# Nanobody mutations against a Parapedobacter HPt domain-containing protein

The target was an HPt domain-containing protein from Parapedobacter.

Target sequence: MSNINFEQANMDYLVDLSGGNTQLIKEILQLFVKQTPPDMELLATYIQQEDWENVYRQAHHIKPTLAYVGANGMREELQVIESIAKNRQGLDSITEKFNALLPRLETLYGELNAYLRTID

Starting nanobody, numbered sequentially along the chain: EVQLVESGGGVVQPGGSLRLSCAASGLLFILYNLYWYRQAAGIERELIASISHRGNTNYVDSVKGRFTISRDNSENTMYLQMNSLRAEDTGLYYCAAGYPIVKSPGERKPVYWGQGTLVTVSS

All structures and binding changes here were predicted by computation, and none was checked by experiment.

## Hydrophobic side chains of CDR1 and CDR3

The first candidate, L31F in CDR1, came out behind the starting design in the prediction. Leucine had rested against target M40, E41 and L102, whereas the phenylalanine variant could not be placed reliably. A rigid ring may have been too bulky there.

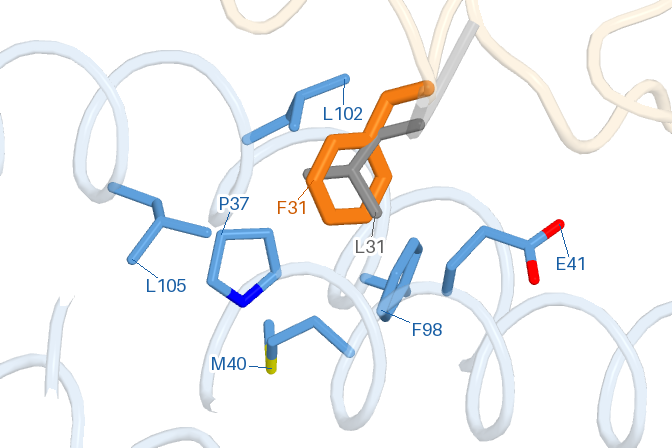
L31F, with the old side chain in gray, the new one in orange and target residues including M40, E41 and L102 in blue. Throughout, dashed lines are the polar contacts of just the one model drawn; the text follows the consensus of the predictions, so the two can differ.

I101M in CDR3 was predicted to weaken binding. Isoleucine had occupied a largely nonpolar patch formed by target A44, I47, T95 and F98. Methionine gave no dependable model of the complex, perhaps because this patch suited a branched side chain better than a long, flexible one.

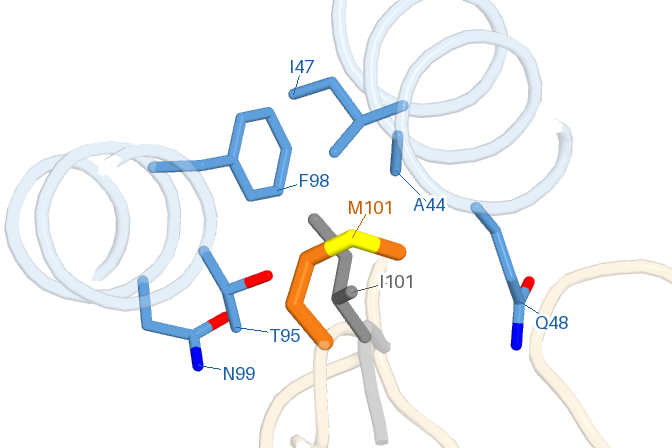
I101M beside target A44, I47, T95 and F98.

With Y99F, also in CDR3, computed binding went down. Tyrosine had lain against target N99 and L102, and without its hydroxyl the binding arrangement became uncertain. No hydrogen bond to the target had been assigned to that hydroxyl, so the contacts left the loss unexplained.

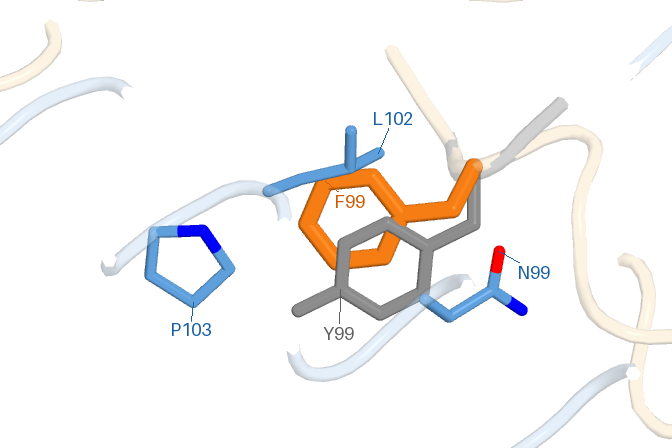
Y99F overlaid on the earlier design's pose, with target N99, L102 and P103.

## CDR2 and CDR1 along the target's helices

R54H in CDR2 left predicted binding about the same. Arginine had touched target T45, and histidine kept that contact while adding hydrogen bonds to target E41 and T45. Such bonds may only repay the cost of displacing water. The starting design remained the best so far.

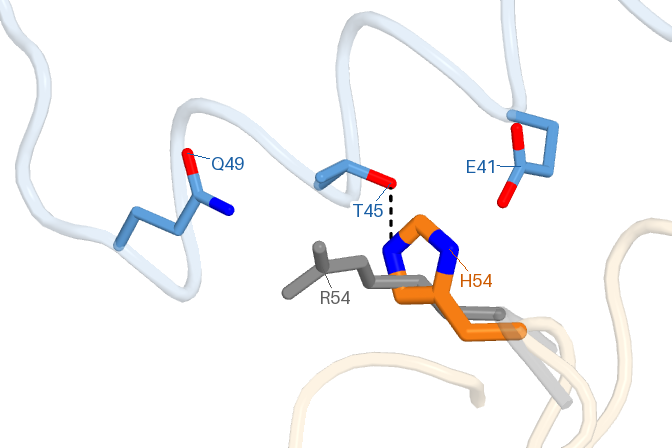
R54H near target E41, T45 and Q49.

Predicted binding was weaker with L28P in CDR1. Leucine had contacted target L105, E106 and Y109, with a hydrogen bond from its backbone to that glutamate. The variant had no trustworthy placement. Proline is shorter, lacks a backbone NH and restricts loop shape, and any of these could have mattered.

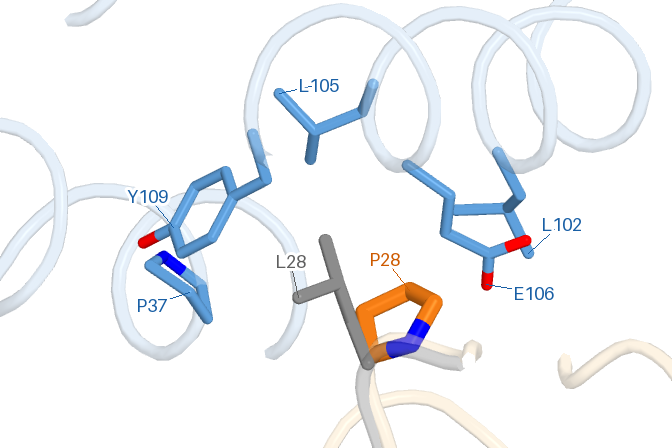
L28P overlaid on the earlier design's pose, with target L105, E106 and Y109.

H53Y in CDR2 was predicted to boost binding greatly. Histidine had met only target E41. Tyrosine also reached target A44, and hydrogen-bonded to target T45 and the backbones of both A44 and T45, while binder I30 picked up target P38. The longer aromatic side chain probably helped by bringing packing surface and a polar tip to the same helix. This candidate became the best design so far.

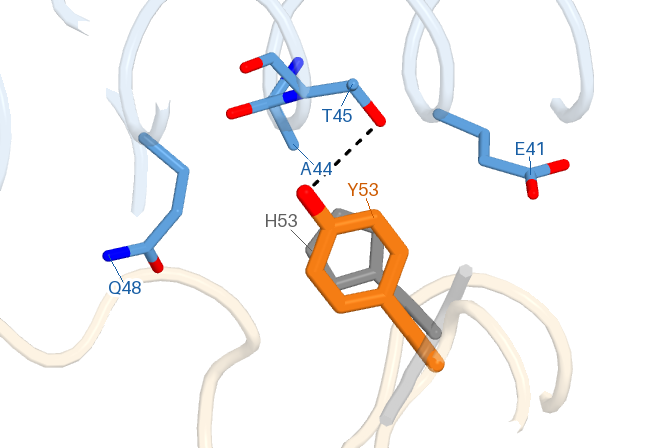
H53Y with target E41, A44, T45 and Q48.

## CDR1 opposite target L102 and E106

Added to that design, Y32W in CDR1 came out behind in the prediction. Like tyrosine, tryptophan touched target L102 and E106 and hydrogen-bonded to the latter. The losses were in CDR3, where binder Y99 left target L102 and binder P100 left target A44. The larger ring may have disturbed the neighbouring loop.

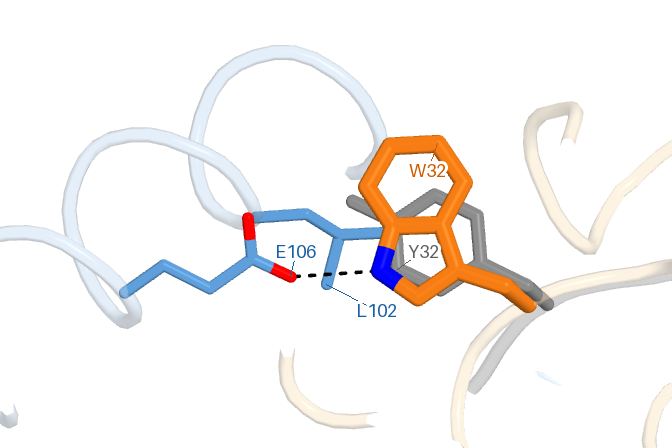
Y32W next to target L102 and E106.

Computed binding went down sharply with Y32P. Proline had neither the aromatic ring nor the hydroxyl with which tyrosine could engage target L102 and E106, and no convincing complex emerged. It may also have distorted the backbone, and binder Y32 was retained.

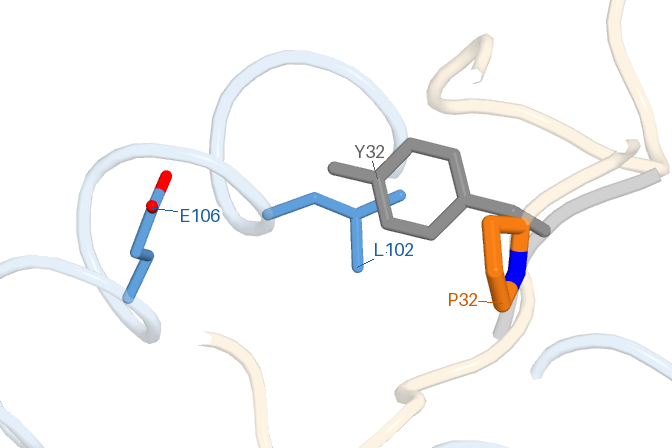
Y32P next to target L102 and E106.

## CDR3 at the patch around target I47 and F98

I101L was predicted to strengthen binding. In the best design so far, isoleucine had contacted target A44, I47, Q48, T95 and F98. Leucine kept them all and added a hydrogen bond from its backbone to target N99. Binder K103 also formed a salt bridge with target E96, although binder P100 lost target A44. Moving the branch one carbon outward may have let the loop settle more comfortably. I101L was carried forward with H53Y.

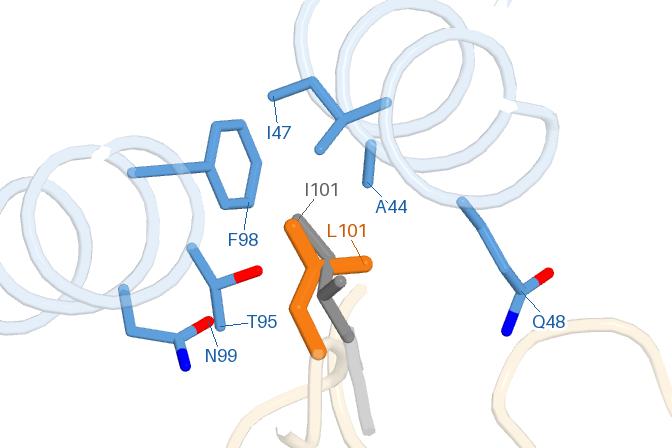
I101L among target A44, I47, Q48, T95, F98 and N99.

## CDR1 between target P37 and Y109

The candidate carrying G26T in CDR1 came out ahead in the prediction. Glycine had only grazed target E106, whereas threonine hydrogen-bonded to it, a plausible benefit of putting a hydroxyl near a carboxylate. Binder V2, L27 and L28 gained contacts with target E106, Y109 and P37, respectively. In exchange, binder L28 lost its backbone bond to target E106, and binder Y32 stopped packing against target L102 and E106. G26T joined the best design so far.

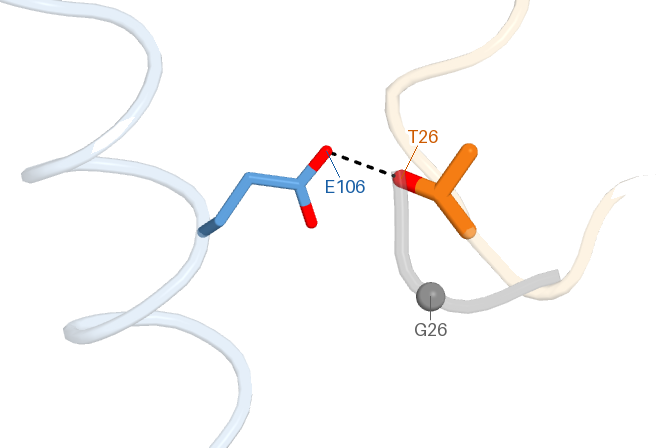
G26T beside target E106.

L31F, tried again in this background, was predicted to diminish binding severely. Phenylalanine kept leucine's contacts with target M40, E41 and L102 and added target P37 and L105, while binder K103 gained a salt bridge to target E96. These contacts did not explain the drop. Crowding was one possibility, since touching more residues need not mean fitting better.

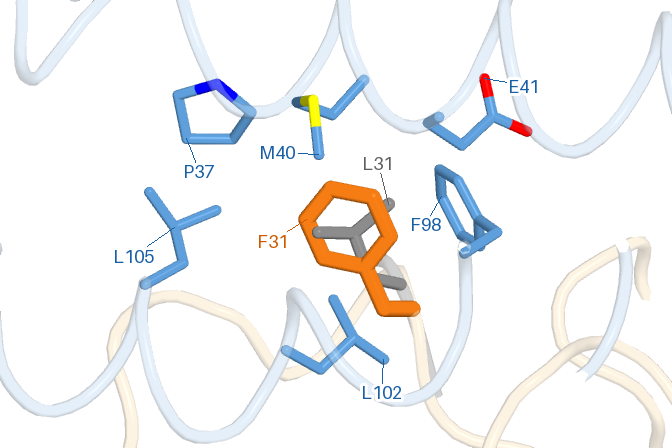
L31F among target P37, M40, E41, L102 and L105.

L27Y in CDR1 made no appreciable difference to computed binding. Leucine had leaned on target Y109, and tyrosine extended to target V33 and N113 as well. The extra contacts may have been too peripheral to matter, and the mutation was not kept.

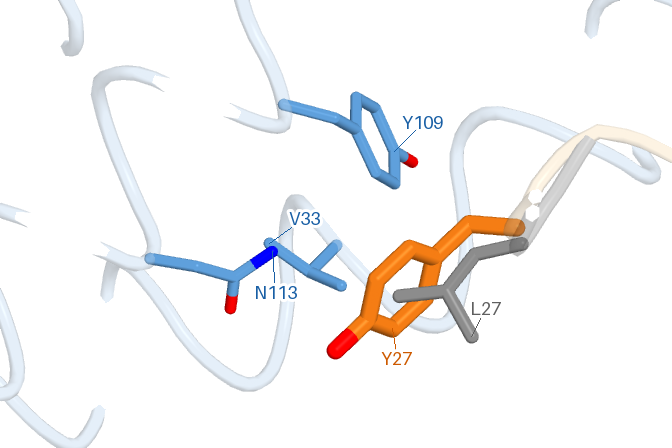
L27Y with target V33, Y109 and N113.

With T26K, predicted binding was weaker. Despite its opposite charge, lysine scarcely met target E106, and threonine's hydrogen bond disappeared. Binder V2, L27 and L28 lost the contacts they had gained with G26T, although binder L28 recovered its backbone bond and binder Y32 returned to target L102. A short, well-placed donor seemed more useful than a long, charged one, and threonine stayed.

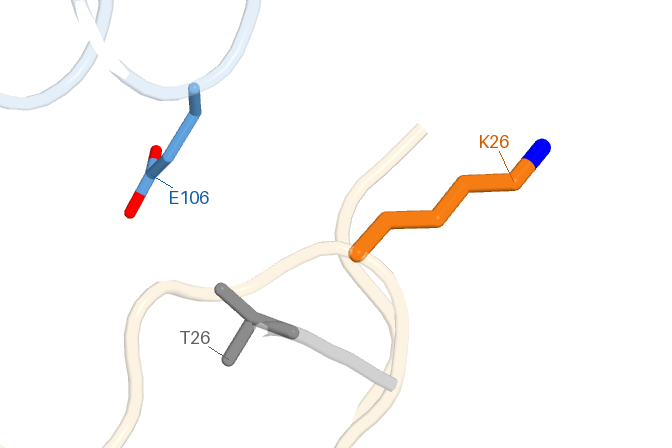
T26K beside target E106.

## CDR3 against target F98 and L102

P100W in CDR3 came out far behind in the prediction. Proline had nestled against target F98 and L102, while tryptophan lost both and merely brushed target N99. The large ring probably could not fit where proline had sat.

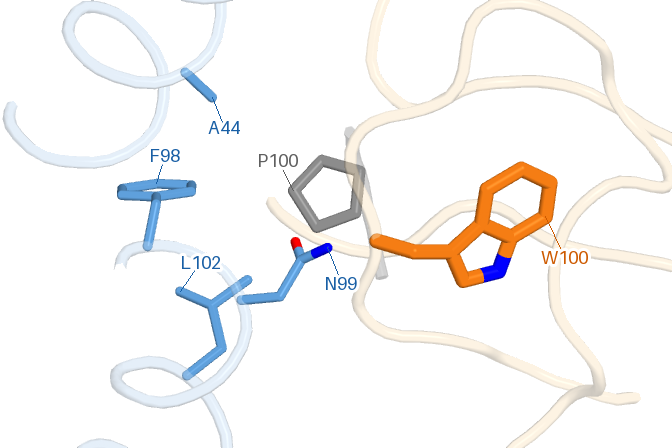
P100W near target F98, N99 and L102.

P100V was predicted to weaken binding, though less drastically. Valine held on to target F98 but lost target L102. Since even a small hydrophobic replacement fell short, proline's ring shape or its restraint on the backbone likely mattered.

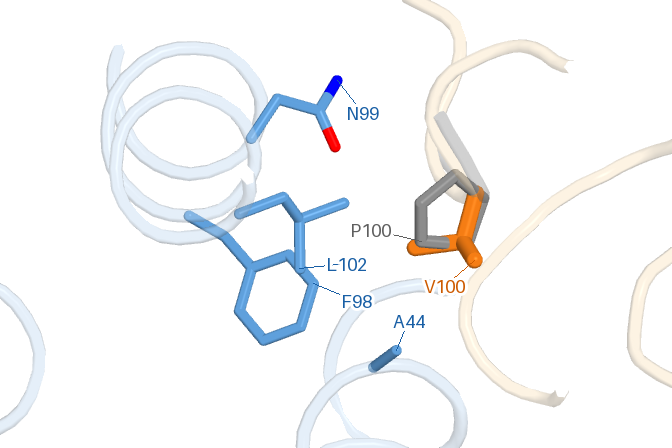
P100V near target F98, N99 and L102.

## The whole interface

The best design overall carried G26T/H53Y/I101L, and its predicted binding was far stronger than the starting design's.

Final sequence: EVQLVESGGGVVQPGGSLRLSCAASTLLFILYNLYWYRQAAGIERELIASISYRGNTNYVDSVKGRFTISRDNSENTMYLQMNSLRAEDTGLYYCAAGYPLVKSPGERKPVYWGQGTLVTVSS

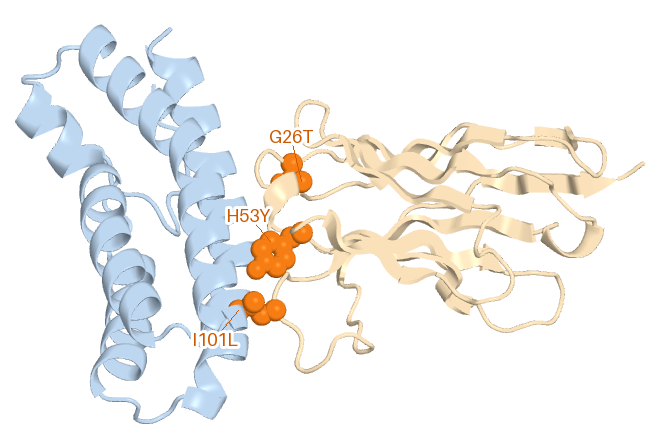
The final complex, with the target in pale blue, the binder in pale orange and the side chains of G26T/H53Y/I101L as orange spheres.

The predictions favored compact hydrophobic side chains across the target's helices. In CDR1, binder L28 covered target P37, L105, E106 and Y109, and binder L31 sat against target M40, E41 and L102. In CDR3, binder P100 met target F98 and L102, and binder L101 occupied the patch around target A44, I47 and F98.

At the more polar spots, they favored hydroxyl-bearing residues: binder Y53 reaching target T45, binder T26 and Y32 bonding to target E106, and binder Y99 lying beside target N99. Binder positions 27 and 54 each tolerated the one alternative tried, without predicted benefit.

The predictions argued against larger rings at binder positions 31, 32 and 100, long flexible side chains at 26 and 101, and proline at 28 or 32. They also disfavored giving up the proline at binder position 100 or the hydroxyl at 99.